The binder covers a patch of strands and adjoining loops on a TfoX N-terminal domain-containing protein from the Terrabacteria group. This surface mixes hydrophobic side chains with positively charged lysine and arginine. All structures and binding effects described here are computed rather than measured, and may be mistaken.

The target sequence is: MTPEQGALVDRLRALLADEPAVREVAMFGGRSFMVSEKIAVSALKSGSLLVRIDADRHDELVGRPGARQAEMGAGRTMGPGWIDVAATAIGDDAGLSAWVDAALEHNRAVTGTRG

The starting design, a 64-residue minibinder, is: ERAQKREVIRNGIPYVIFIDDEEAYVYRVGKDIAGYLPAKGYPIVKMTDEELADLAIKDVGLDQ

The two are predicted to dock like this:
């Protein structure tokens, strides 16, 4: 794994340390953090962050600095609710924490309203 | 719960499938790796466990 990816993984582990149902798995060519058995964020090899957020907020959030529509290899889009955030936009903890909070908000809404 | 856990063996390799009406995650047992199958691109609710595993193997290469 690249040093950039490894550093981001360590930061994500710290931010998610108090989440009760977190596990990690290799997915998307990166290190994905599953919360309540649904993906929340992934640390990609480039050092960027893959974030799963509310699809209704996609147009708002994808317009933020360093954010772009996430793609699944060969330029295939993952659709609304999936955002790739450049490493330069998450260099400080406040920026990273804001994206992680948005992912957890979505995750809780979809896992907590199930049933 | 609406999410379901399913198990299947393909070519001697065991997989676990977590699936709901939105997406499926296909895990290779004994490895720390998984594939992602969204409902948007696949009729996952109508697919058998065997079909889901085969699609994840073909699309993601989980049998490597």

Each mutant is made from and compared with the baseline, the best design up to that point, which is initially the starting design.

Y27N shortens the binder's Tyr27, which sits in strand 3, lies against target Arg23 and Val25, and hydrogen-bonds to that arginine. The predicted effect is strongly negative. No reliable complex emerges, perhaps because asparagine cannot cover the surface that the ring does.

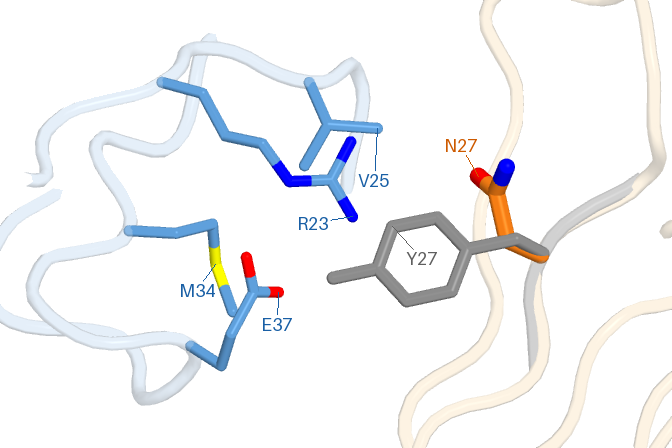
Y27N is overlaid on the baseline pose, with the old side chain gray, the new one orange, and target Arg23, Val25, Met34 and Glu37 blue. Only one of the repeated predictions is pictured each time, with dashes for its possible hydrogen bonds; some don't hold up in repeat predictions, and the text doesn't count them.

D20M replaces the binder's Asp20, a strand 2 residue salt-bridged to target Lys38. This mutant is far inferior by the score, and its placement is uncertain. Methionine probably gives up the charge pair without supplying a useful contact in return.

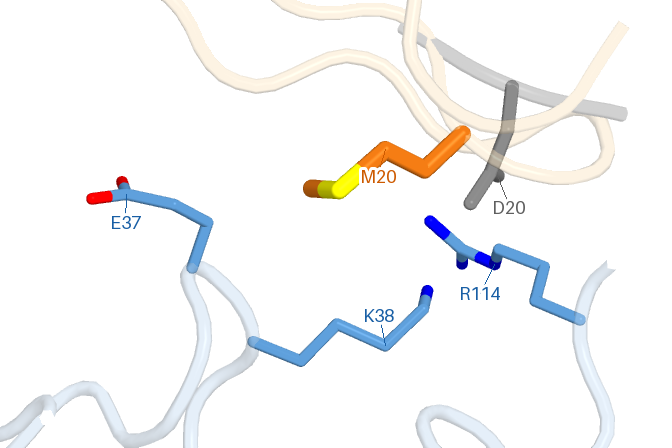
D20M is overlaid on the baseline pose beside target Glu37, Lys38 and Arg114.

In strand 3, E23W puts tryptophan in place of the binder's Glu23, which pairs with target Lys38 and Arg52. The swap is expected to hurt greatly. New contacts cannot be assigned, but a bulky neutral ring seems a poor match for two positive charges.

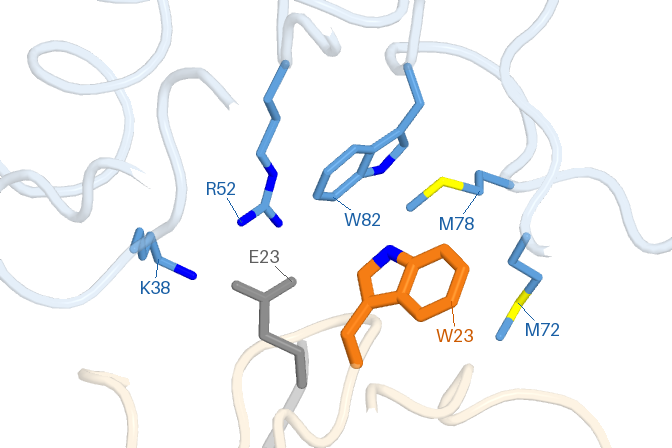
E23W is shown with target Lys38, Arg52, Met72, Met78 and Trp82.

Y36H alters strand 4, where the binder's Tyr36 rests on target Phe28 and Trp82. A large negative effect is predicted, with no dependable binding mode. The smaller, more polar histidine may pack less well against these aromatic residues.

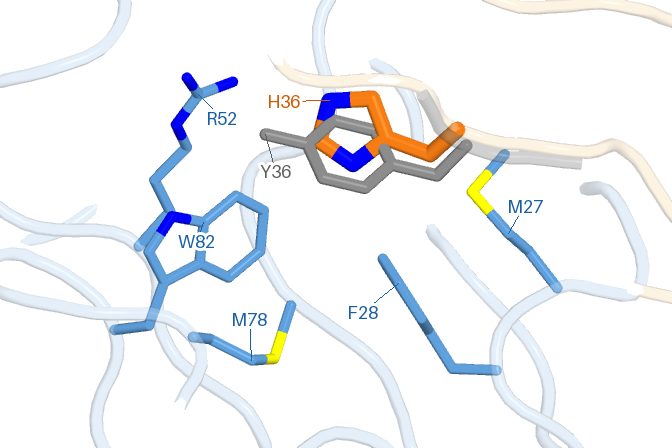
Y36H is placed on the baseline pose among target Met27, Phe28, Arg52, Met78 and Trp82.

D32A trims the binder's Asp32, a loop residue that forms a salt bridge with target Arg31 and a backbone-to-backbone hydrogen bond with target Ala26. By the score, the mutant is far inferior. Its position is unresolved. Alanine can still make backbone hydrogen bonds, so the missing carboxylate is the likelier cause.

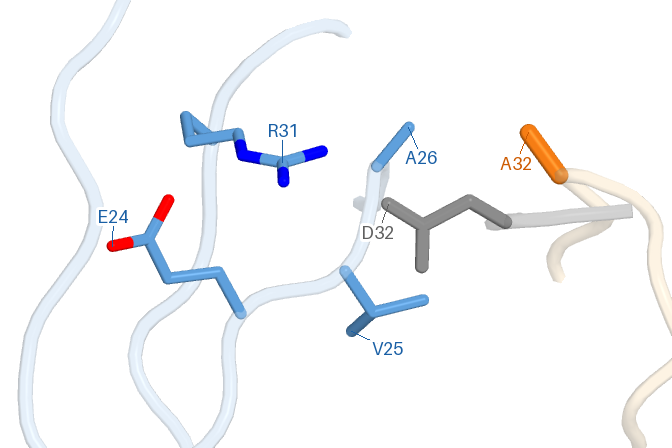
D32A is overlaid on the baseline pose near target Glu24, Val25, Ala26 and Arg31.

R2E reverses the charge of the binder's Arg2, a loop residue with no persistent target contact. The predicted effect is strongly negative, and the complex becomes uncertain. The contacts do not explain this result.

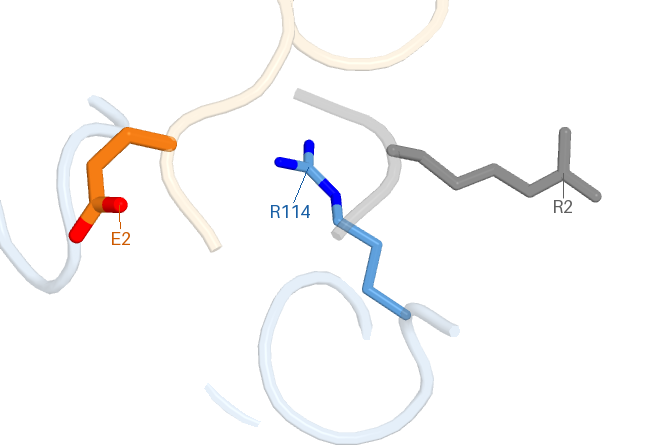
R2E is placed on the baseline pose with target Arg114.

D20Y+E23Y+Y25Q changes two binder acids that pair with target Lys38, the second also with Arg52, along with the binder's Tyr25. That strand 3 ring lies against target Met27, Met34, Lys38 and Ile39, and hydrogen-bonds to Arg52 and the Ile39 backbone. The combination is expected to hurt severely and yields no trustworthy arrangement. Lost charge pairing and lost packing could both contribute.

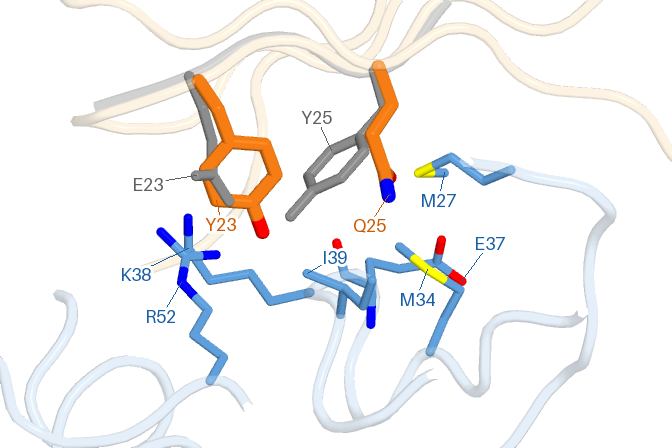
E23Y+Y25Q is overlaid on the baseline pose with target Met27, Met34, Glu37, Lys38, Ile39 and Arg52.

E22D+D32P+I33K alters the binder's Glu22, a loop partner of target Lys38; its Asp32, which engages target Ala26 and Arg31; and its Ile33, which touches that alanine from strand 4. The mutant is far inferior by the score and cannot be placed reliably. Disturbed backbone pairing is plausible, although the three effects cannot be separated.

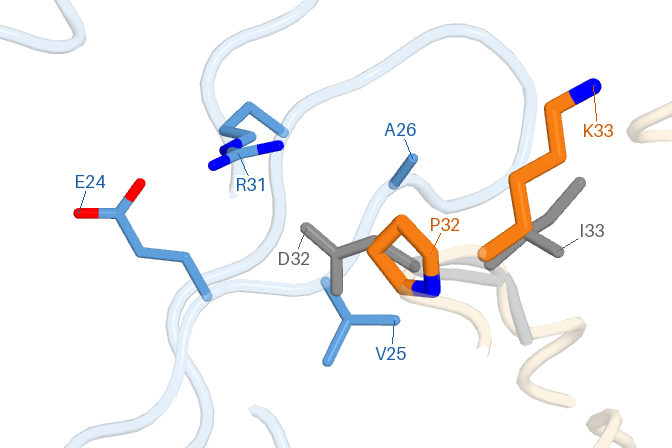
D32P+I33K is shown with target Glu24, Val25, Ala26 and Arg31.

D32Y puts an aromatic ring at the binder position that bonds to target Ala26 and Arg31. The predicted effect is negative, though less severe than with alanine. The geometry is again uncertain, and loss of the acid is a likely shared cause.

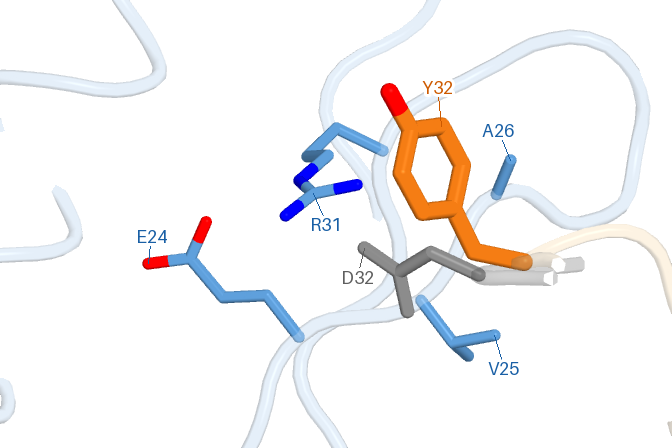
D32Y is placed on the baseline pose near target Glu24, Val25, Ala26 and Arg31.

I33G removes the side chain that the binder's Ile33 rests on target Ala26. This is expected to hurt greatly, and no clear binding mode remains. Besides losing that packing, glycine may loosen the start of strand 4.

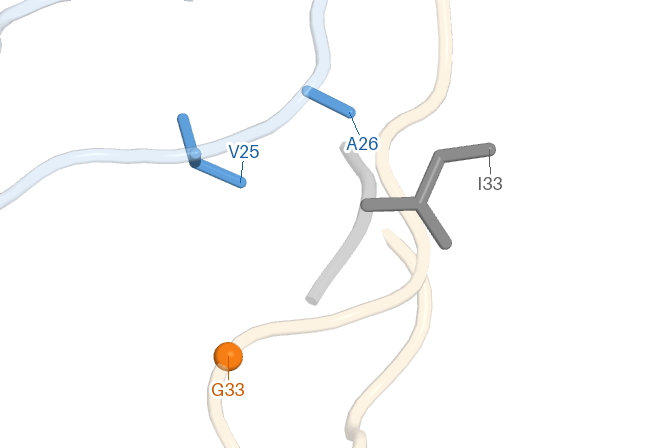
I33G is overlaid on the baseline pose beside target Val25 and Ala26.

E22N+E23D+Y36E neutralizes one binder partner of target Lys38, shortens the acid that reaches both Lys38 and Arg52, and replaces the ring on target Phe28 and Trp82. The mutant is far inferior by the score, with an unresolved interface. A charge facing aromatic residues could be costly, but no swap is isolated here.

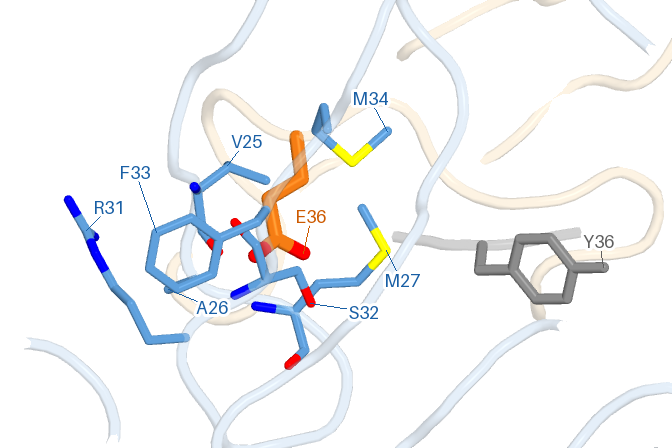
Y36E is placed on the baseline pose with target Val25, Ala26, Met27, Arg31, Ser32, Phe33 and Met34.

D32P on its own replaces the binder aspartate that engages target Ala26 and Arg31. Its predicted effect is strongly negative, leaving no dependable complex. Proline lacks both the charge and a backbone amide hydrogen, and it restricts loop shape, any of which may matter.

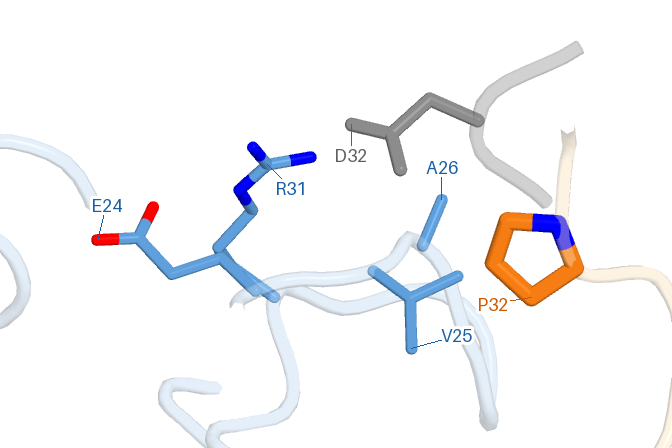
D32P is overlaid on the baseline pose near target Glu24, Val25, Ala26 and Arg31.

D20Y on its own replaces the binder aspartate paired with target Lys38. The mutant is superior by the score and becomes the baseline. The new tyrosine lies against target Lys38, Val110 and Thr111 and hydrogen-bonds to the backbone of target Ser36. These contacts may repay the lost salt bridge in a way that methionine, with no ring or hydroxyl, does not.

Elsewhere, the binder's Tyr27 now touches target Glu37, and target Arg23 gains a backbone hydrogen bond from binder Lys31 and a salt bridge with binder Asp32. The binder's Tyr25 loses its hydrogen bonds to target Ile39 and Arg52, and its Ile33 leaves target Ala26.

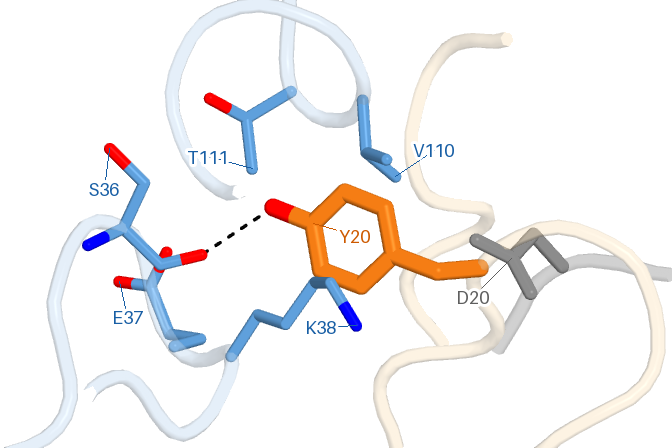
D20Y is shown with the previous binder overlaid on the new pose, beside target Ser36, Glu37, Lys38, Val110 and Thr111.

Y27Q replaces the binder's Tyr27, which now contacts target Arg23, Val25, Met34 and Glu37 and hydrogen-bonds to the Glu37 backbone. The swap is expected to hurt severely, and the binder's placement is unclear. As with asparagine, an amide appears unable to stand in for the broad ring.

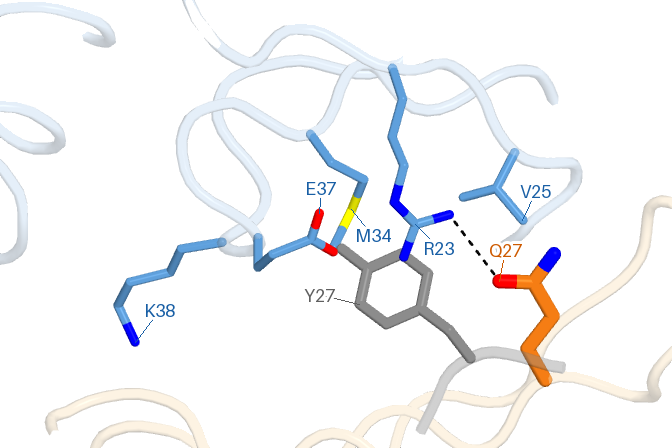
Y27Q is shown with target Arg23, Val25, Met34, Glu37 and Lys38.

D32P is next applied to the baseline carrying D20Y, where the binder's Asp32 pairs with target Arg23 and keeps its backbone bond to target Ala26. The result is far inferior by the score, without a reliable structure. Proline's drawbacks presumably persist in this background.

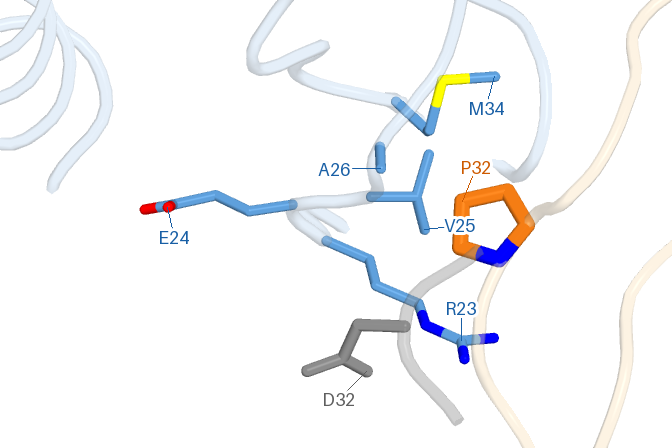
D32P is placed on the baseline pose with target Arg23, Glu24, Val25, Ala26 and Met34.

A3M enlarges the binder's Ala3, a loop residue making no lasting contact with the target. The predicted effect is positive, and the swap joins D20Y in the baseline. Methionine makes no consistent contact either, but binder Tyr27 gains a hydrogen bond to target Glu37, and binder Asp59 a salt bridge with target Arg76. Any benefit thus seems indirect.

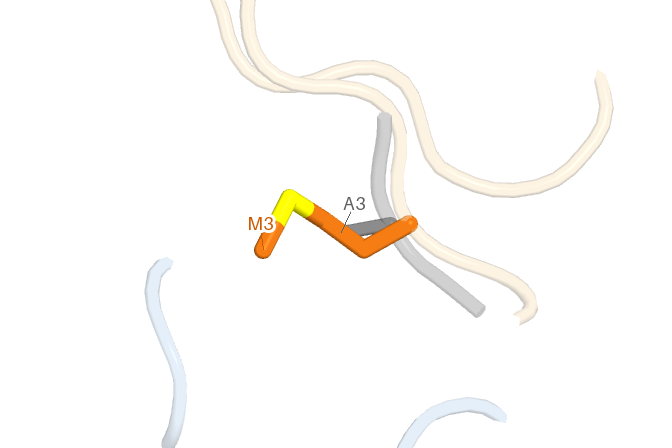
A3M is shown with no target residue near enough to draw.

Y25R replaces the binder's Tyr25, which in this baseline sits against target Met27, Met34, Lys38 and Ile39 and hydrogen-bonds to Arg52. It is expected to hurt greatly. No settled complex results, but arginine would bring positive charge to a largely hydrophobic site flanked by two basic residues.

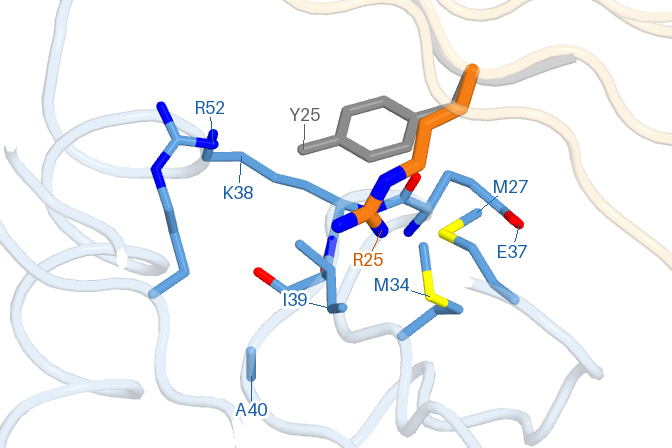
Y25R is overlaid on the baseline pose among target Met27, Met34, Glu37, Lys38, Ile39, Ala40 and Arg52.

Y25F+A34G+Y36D removes the binder hydroxyl directed at target Arg52, trims the strand 4 alanine whose backbone pairs with target Ala26, and puts an acid in place of the ring on target Phe28 and Trp82. The predicted effect is strongly negative, and the interface is undefined. Lost aromatic packing and a more flexible strand are plausible causes, and the cost of Y25F alone is unknown.

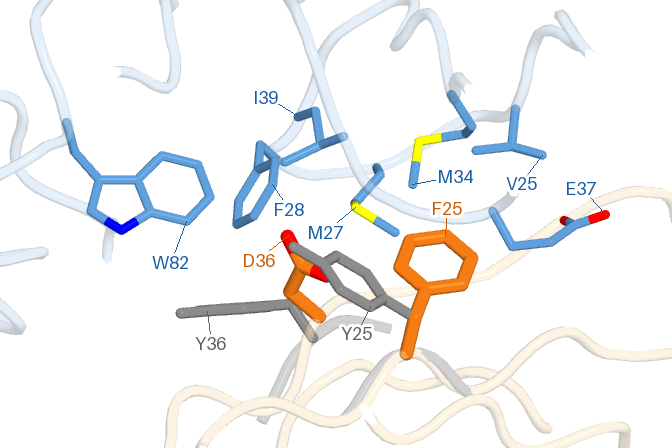
Y25F+Y36D is placed on the baseline pose with target Val25, Met27, Phe28, Met34, Glu37, Ile39 and Trp82.

Y20D+Y36F+G41H changes the binder's Tyr20, which contacts target Ser36, Lys38, Val110 and Thr111; its Tyr36, on target Phe28 and Trp82; and its Gly41, a loop residue with no regular partner. The mutant is far superior by the score and becomes the baseline.

The binder shifts on the target, and its restored Asp20 pairs with target Lys38. Its Phe36 contacts target Met27, Ile39 and Met78 as well as Phe28 and Trp82, while its His41 rests on target Met72 and Arg76 and hydrogen-bonds to the Thr77 backbone. Binder Met3 now touches target Glu37, and binder Glu22 pairs with target Lys38 and Arg52. Binder Tyr27 gives up its packing on target Met34 and its hydrogen bonds to Glu37. Dropping the hydroxyl may let the ring settle into the hydrophobic patch while histidine extends the interface, but no single swap can take the credit.

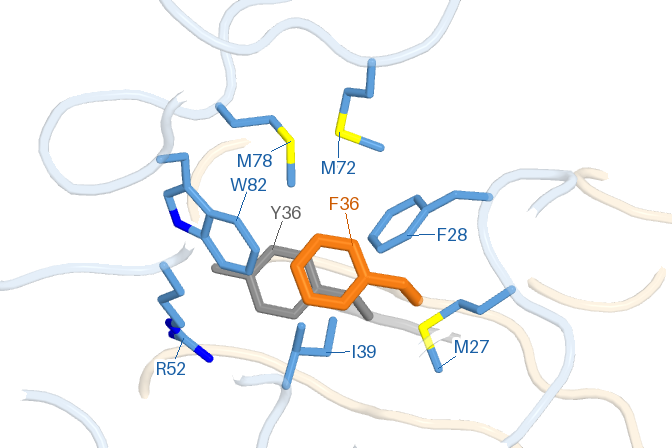
Y36F is shown with target Met27, Phe28, Ile39, Arg52, Met72, Met78 and Trp82.

This mutant is the best design overall, with a confidently modelled interface, and is far superior to the start by the score. Because D20Y is reversed, its net change is A3M+Y36F+G41H.

Its sequence is: ERMQKREVIRNGIPYVIFIDDEEAYVYRVGKDIAGFLPAKHYPIVKMTDEELADLAIKDVGLDQ

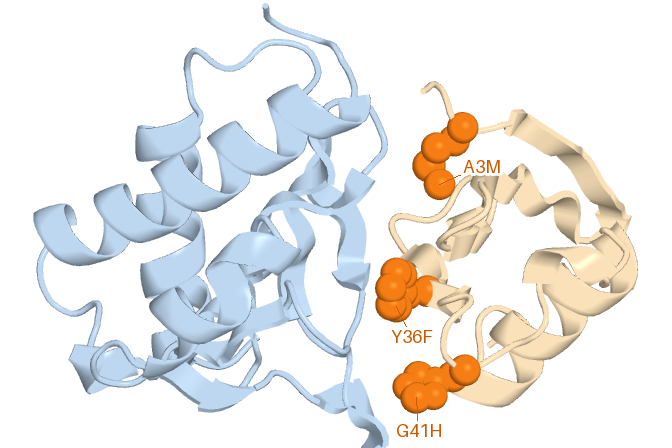
The whole final complex is shown with the target pale blue, the binder pale orange and the side chains of A3M+Y36F+G41H as orange spheres.

Against this target, the predictions favor a binder that combines acids, aromatic rings and backbone pairing. Binder Asp20, Glu22 and Glu23 meet target Lys38, and the two glutamates also reach target Arg52. Position 20 accepts tyrosine too, with different contacts. Binder Tyr25 covers target Met27, Met34 and Ile39, binder Tyr27 covers target Val25, and binder Phe36 fills the patch around target Phe28 and Trp82. The backbones of binder Asp32 and Ala34 pair with target Ala26, with an acid preferred at 32 and isoleucine preferred to glycine at 33. Methionine is favored at binder position 3, whereas Phe36 and His41 are supported only together and alongside the return of Asp20.

The predictions disfavor amides at binder position 27, arginine at 25, histidine at 36, tryptophan at 23, methionine at 20, and alanine, tyrosine or proline at 32. Acids at 36 also look unfavorable, though they appear only in combinations. Glutamate at position 2 is expected to hurt as well, so a residue without a steady target contact is not necessarily free to change.